The target is a response regulator from Reichenbachiella sp., or possibly one domain of it, and the binder is a 125-residue nanobody.

Target sequence: MERLNSILLIDDDEILLELNARTIKEFNLVSEIITMNSAHKALVYLAERRKKWPEIIICDIEMPHMNGWQFMDVYSTILDPFEEDPIICIHSNSTHESDLNEIERRANVNMYMTKPLNQEKVTQLFSYCFESKNTQVKRNLGTVYVTS

Starting nanobody: QVQLQESGGGLVQAGGSLRLSCAASGRTSSINVMGWFRKAPGKEREFVAAIIYAIDYIYYADSVKGRFAFSRDNAKNTVYLQMNSLKPEDTAVYYCVAASGSLRGFRRAESYPYWGQGTQVTVSS

The two are predicted to dock like this:
């Protein structure tokens, strides 16, 4: 079974970050779990990173100062086009039509998952990621929605 | 639709300093990254430094970190590159660059649609 290098979690809720990181860690399928409690901190981290970027980024929508959509806009500026793009999972309980429209509009949003993460959601996340790496083609048919 | 004008180049002895300026004009409100590249004879264009405006973050190439300081004056749509402790290997034509809209890889020359004409920096031993 392959093992991921790192996963990045971005959410202003520090308790949720800890809970989600623990749930992911239980799978023992990733070497490093990085948590950032703001979009700005996450973007600085990514811009400074000299090593391979995280294979998965799990990002909240509603965060103070810079929301998840603003994160996505800046993220595309720092992404290296000659490296494999991270799998982007939006992690939110929002039912606002504007957020749902943003998810569908953005070709680089691969998954949507409601909060919090659980074993089934994390299983689907890893399955998606390993399937994408195994075929070397990321899924092209829109966002995979995981709600429960 | 963005024009860039560099200034401040010249001849300086090793250990000296120069300050480059780059003034942007045109549709400047849409600029999301500004930066500097340099081209030395016989070498490819090299990334020097850039600012990502949305997060007010300045990234430096390893070869200049600690010696060069990037700054900006938003009122004048101008960025600056203070170059200290200059070495002969810093000799190059320095280009100001800018991007708006979708940009993938701020450290890659190919990502930037807007380039200035360049200013020569020569560092003698």
């Amino acid at each position: 079974m392959e093992r991921l290098n790192s996963i990045l979690l971005i959410d202003d809720d520090e308790i949720l970050l800890e809970l989600n990181a623990r749930t992911i860690k239980e799978f023992n399928l990733v070497s490093e779990i990085i948590t950032m409690n703001s979009a700005h901190k996450a973007l600085v981290y990514l811009a400074e990173r000299r090593k391979k970027w995280p294979e998965i980024i799990i990002c909240d929508i509603e965060m103070p100062h810079m929301n998840g959509w603003q994160f996505m806009d800046v993220y595309s500026t720092i992404l290296d086009p000659f490296e494999e793009d991270p799998i982007i999972c939006i992690h939110s309980n929002s039912t606002h039509e504007s957020d749902l429209n943003e998810i569908e509009r953005r070709a680089n949003v691969n998954m949507y998952m409601t909060k919090p993460l659980n074993q089934e959601k994390v299983t689907q996340l890893f399955s998606y990621c390993f399937e994408s790496k195994n075929t070397q083609v990321k899924r092209n048919l829109g966002t995979v929605y995981v709600t429960s | 639709q963005v024009q860039l004008q560099e200034s401040g180049g010249g001849l300086v002895q090793a250990g000296g300093s120069l300050r480059l300026s780059c003034a942007a004009s045109g549709r400047t409100s849409s600029i999301n990254v500004m930066g500097w590249f340099r081209k030395a004879p016989g070498k490819e264009r090299e990334f020097v430094a850039a600012i990502i405006y949305a997060i007010d973050y300045i990234y430096y190439a390893d070869s200049v970190k600690g010696r060069f300081a990037f700054s900006r004056d938003n009122a004048k749509n101008t960025v600056y590159l203070q170059m200290n402790s200059l070495k002969p290997e810093d000799t190059a034509v320095y280009y100001c660059v800018a991007a708006s809209g979708s940009l993938r890889g701020f450290r890659r020359a190919e990502s930037y649609p807007y380039w200035g004409q360049g200013t020569q920096v020569t560092v003698s031993s």

The site is mostly helical, comprising the target's H40, L43, V44, A47, E48, V74, S76, T77 and I78, with M66 and L79 in loops. Numbering is sequential along each chain and follows no antibody scheme. All structures here are models, and the effects on binding are predicted from them, not measured. Each step alters the incumbent, the best design so far, and is compared with it.

## Step 1: I55E

The nanobody's I55, in CDR2, rests against the target's H40, L43 and V44, and its backbone hydrogen-bonds to H40. Replacing it with glutamate brings a predicted loss. The variant has no reliable pose, but a charge is probably unwelcome against the nonpolar L43 and V44.

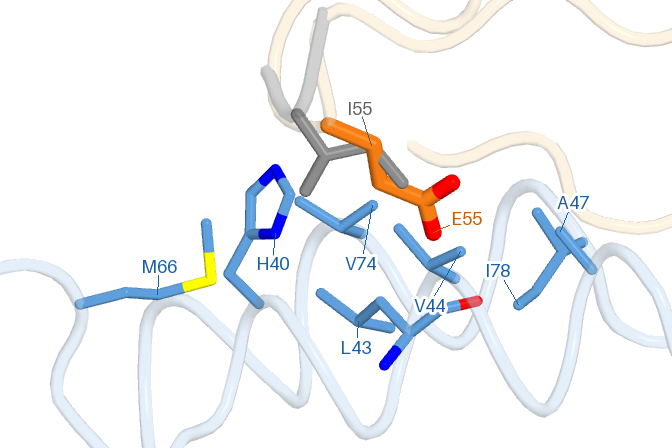
I55E on the incumbent's pose near the target's H40, L43 and V44, with the old side chain gray, the new one orange and target residues blue. In every panel, a dashed line is a polar contact in that particular model; the text follows the consensus of the predictions, so the two can differ.

## Step 2: V33S, G105P, R107I

V33 in CDR1 grazes the target's T77. In CDR3, G105 makes backbone hydrogen bonds with the target's T77 and L79, while R107 sits near the like-charged target residue R50. Together the replacements give a predicted loss and no dependable pose. Proline lacks a backbone NH and restricts the loop, making it a plausible but unproven cause.

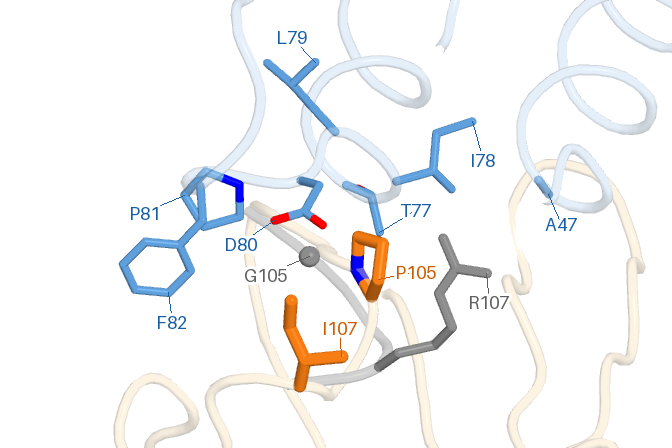
G105P and R107I laid onto the incumbent's pose, near the target's T77, L79 and D80.

## Step 3: V33T, Y53W, F106Y

V33 only brushes the target's T77, and Y53 in CDR2 has no steady contact. F106 in CDR3 lies against the target's I78 and shares a backbone hydrogen bond with T77. The result is a predicted loss. With the placement uncertain, the contacts cannot tell us which replacement is responsible.

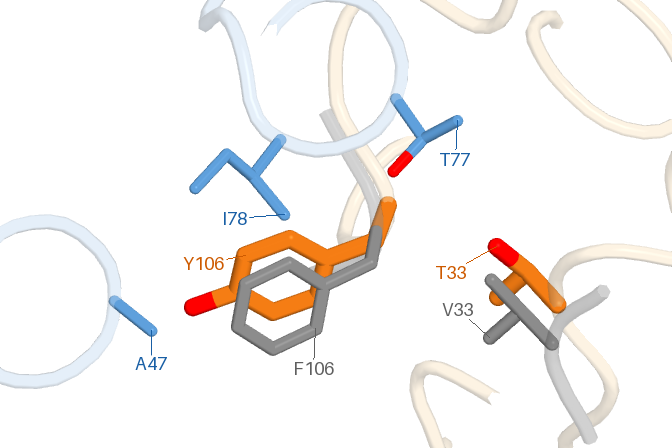
F106Y and V33T with the target's A47, T77 and I78.

## Step 4: Y57W, L103F, R104K

Y57 in CDR2 covers the target's V44, A47 and E48 and hydrogen-bonds to E48. In CDR3, L103 meets the target's T77 through both side chain and backbone, while R104 lies along L79 and P81 and forms a salt bridge with D85. Although each replacement keeps its general chemistry, a loss is predicted. No convincing pose emerges; the bulkier rings or the shorter lysine may fit less well.

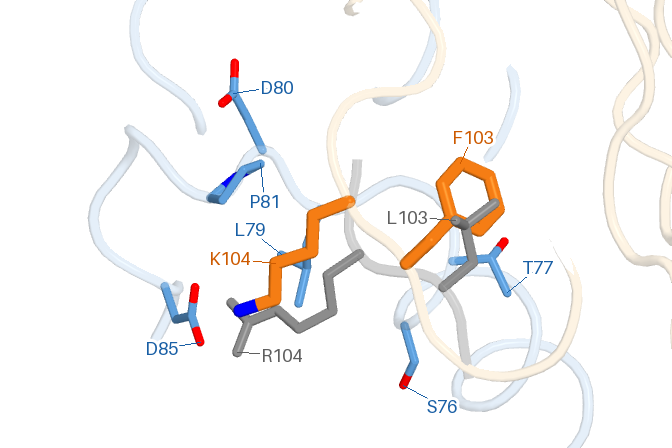
R104K and L103F near the target's T77, L79, P81 and D85.

## Step 5: F106Y

The replacement at F106, the ring beside the target's I78, is now made alone. It yields a predicted gain, and this variant becomes the incumbent.

Y106 keeps the I78 contact, reaches the target's A47 and hydrogen-bonds to its backbone. The backbone bond to T77 drops away, as does the contact between the nanobody's Y59 and A47. Tyrosine probably suits this spot because its ring covers nonpolar surface while its hydroxyl finds a polar partner. The loss in step 3 therefore points to V33T, Y53W or their combination.

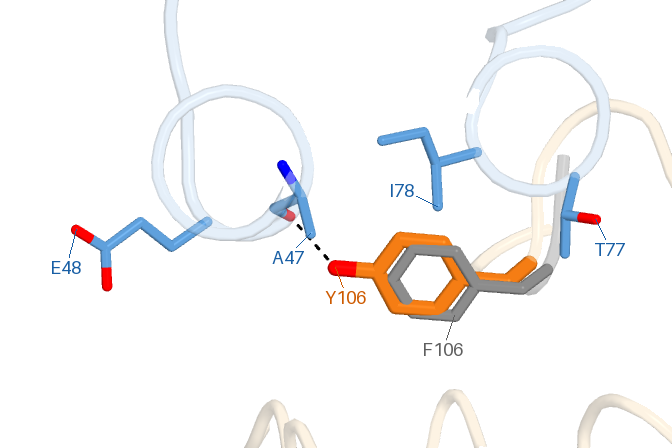
F106Y with the target's A47, E48, T77 and I78.

## Step 6: Y57K, R104L, G105K

Y57 lies across the target's V44, A47 and E48, R104 pairs with its D85, and G105 bonds to its L79 backbone. A large predicted loss follows, with no trustworthy pose. Removing a ring, a salt bridge and a flexible glycine at once leaves several possible causes.

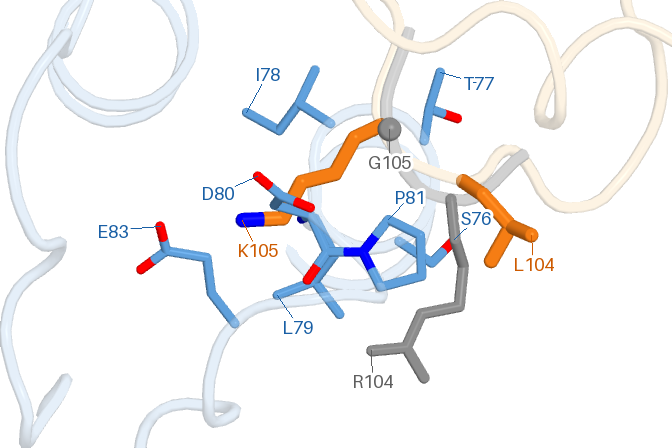
R104L and G105K placed on the incumbent's pose, near the target's T77, L79 and P81.

## Step 7: Y59F

Y59 in CDR2 touches the target's E48 and R50 and hydrogen-bonds to R50. Removing its hydroxyl produces a predicted loss. The variant cannot be placed with confidence, but the R50 bond likely matters while the ring faces these charged residues.

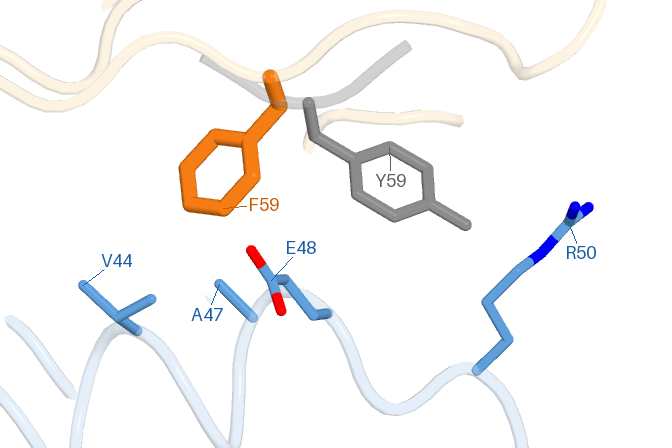
Y59F beside the target's A47, E48 and R50.

## Step 8: I55R

I55, which sits against the target's H40, L43 and V44, becomes arginine. The predicted loss is large, and the pose is unresolved. Since both charges have now fared poorly, this patch seems to prefer a nonpolar side chain.

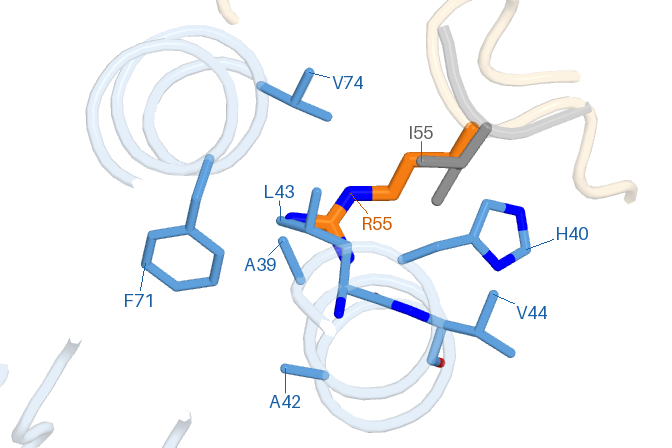
I55R overlaid on the incumbent's pose, among the target's H40, L43, V44 and V74.

## Step 9: G105N

G105 holds the target's L79 through a backbone hydrogen bond. Asparagine here causes a large predicted loss and leaves no credible pose. The loop may need glycine's conformational freedom, or may lack room for a side chain. Either would also fit the proline and lysine variants.

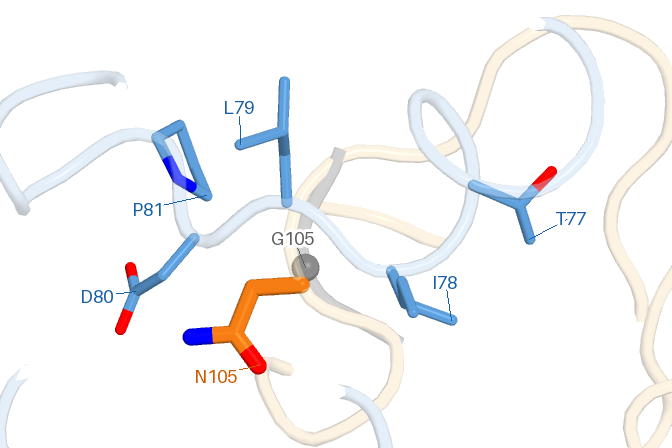
G105N set onto the incumbent's pose, beside the target's T77, I78 and L79.

## Step 10: R104Y

R104 runs along the target's L79 and P81 and pairs with D85. With tyrosine, the model predicts a large loss and finds no firm placement. In this pose, a stiff, neutral ring may be a poor substitute for the flexible side chain and its salt bridge.

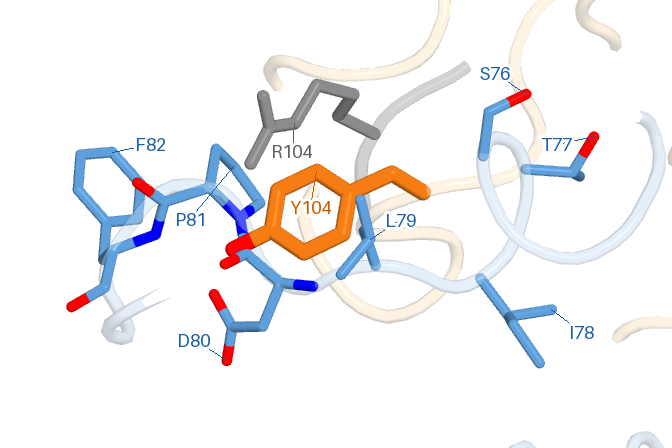
R104Y superimposed on the incumbent's pose, near the target's L79, D80 and P81.

## Step 11: A54S, Y57S, Y106F

A54 in CDR2 touches the target's V74, Y57 spans its V44, A47 and E48, and Y106 contacts its A47 and I78. The outcome is a large predicted loss, without a reliable pose. Y106F undoes the gain of step 5, and the serines probably give up nonpolar contact, though their shares cannot be separated.

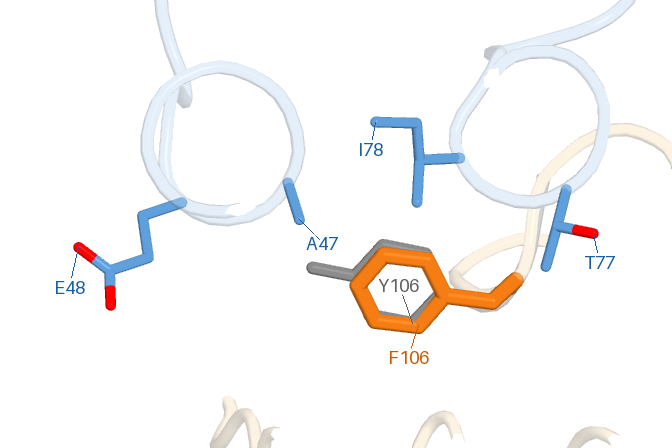
Y106F with the target's A47, T77 and I78.

## Step 12: I55W, Y57R, R104M

I55 and Y57 together cover the target's helix from H40 to E48, and R104 pairs with its D85. These replacements amount to a large predicted loss. No pose is dependable, so crowding by tryptophan, the missing tyrosine ring and the missing salt bridge all remain candidates.

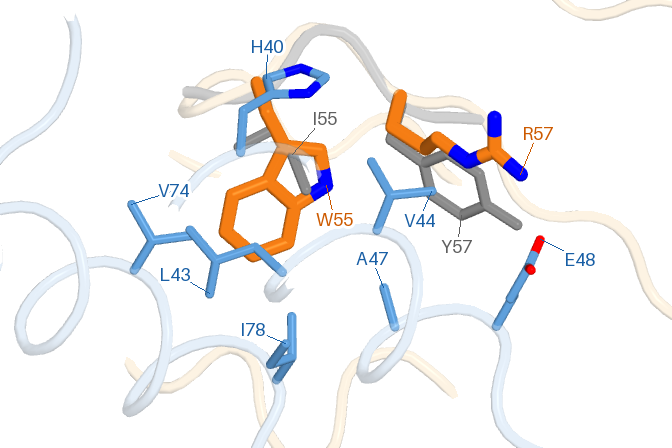
I55W and Y57R laid onto the incumbent's pose, near the target's L43, V44, A47 and E48.

## Step 13: L103V

L103 leans on the target's T77 and shares a backbone hydrogen bond with it. Shortening it to valine leads to a predicted loss. V103 only skims the target's S76, T77 and I78, and a new hydrogen bond from the nanobody's R107 to the target's A47 backbone does not compensate. Leucine's reach probably helps seat the loop on T77.

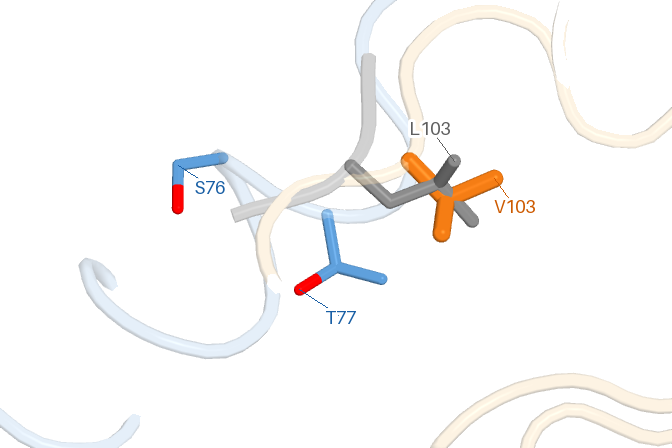
L103V beside the target's S76 and T77.

## Step 14: Y59F, R104E, S111N

Y59 hydrogen-bonds to the target's R50 and touches E48, R104 meets its L79, P81 and D85, and S111 in CDR3 has no steady contact. The combination delivers a large predicted gain and becomes the incumbent.

The pose shifts. F59 now rests on the target's A47 and I78, E104 merely grazes S76, and N111 still has no steady partner. CDR3 gains hydrogen bonds from L103 to T77 and between the backbones of G105 and S76 and of Y106 and T77. In exchange, A54 leaves the target's V74, I55 loses its bond to H40, and Y57 leaves V44.

Y59F alone was a predicted loss, so context matters. Perhaps a negative charge at 104 disfavors the old position near the target's D85, and the shift gives phenylalanine a nonpolar seat. No single replacement can be credited.

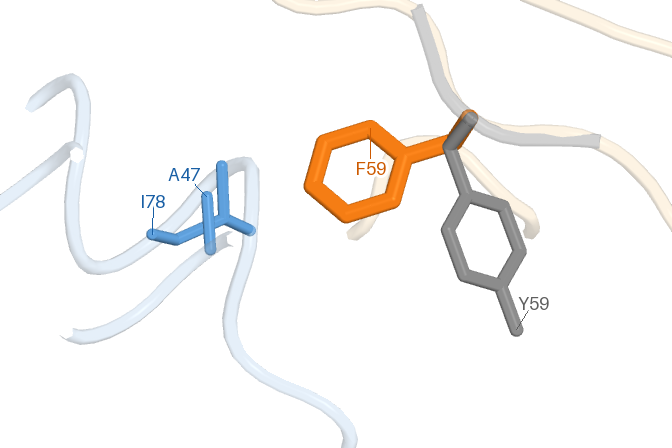
Y59F with the target's A47 and I78, the previous nanobody laid onto the new pose.

## Step 15: I52P, Y57F, F59S

I52 in CDR2 lightly touches the target's V74, T77 and I78. Y57 contacts its A47 and E48 and now hydrogen-bonds to the A47 backbone, while F59 covers A47 and I78. A large loss is predicted, and the pose becomes uncertain. Losing Y57's hydroxyl or F59's ring could explain it, as could proline distorting CDR2.

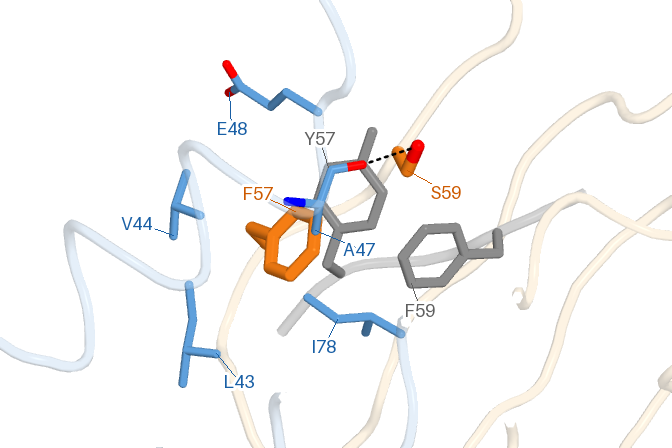
Y57F and F59S near the target's A47, E48 and I78.

## What the target wants

The best design is that of step 14, carrying Y59F, R104E, F106Y and S111N. It shows a large predicted gain over the start, with a confidently modelled interface.

Final nanobody: QVQLQESGGGLVQAGGSLRLSCAASGRTSSINVMGWFRKAPGKEREFVAAIIYAIDYIFYADSVKGRFAFSRDNAKNTVYLQMNSLKPEDTAVYYCVAASGSLEGYRRAENYPYWGQGTQVTVSS

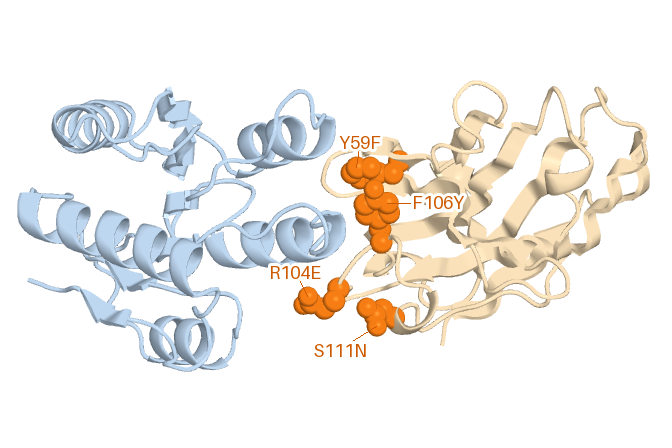
The final complex, with the target pale blue, the nanobody pale orange and side chains that differ from the start as orange spheres.

The predictions favor a binder that covers the target's nonpolar L43, V44, A47 and I78 and hydrogen-bonds along S76 and T77. In CDR2, that means isoleucine at 55 against L43 and V44, tyrosine at 57 bonding to the A47 backbone, and phenylalanine at 59 over A47 and I78. Position 57 was only changed alongside others, so its requirements are less certain, and F59 is favored only together with E104 and N111.

In CDR3, the predictions favor leucine at 103 to reach T77, glycine at 105 for the backbone bond to S76, and tyrosine at 106 against T77 and I78. They argue against a charge at 55, a shorter side chain at 103, any side chain at 105 and tyrosine at 104, though these were all tested before the pose shifted.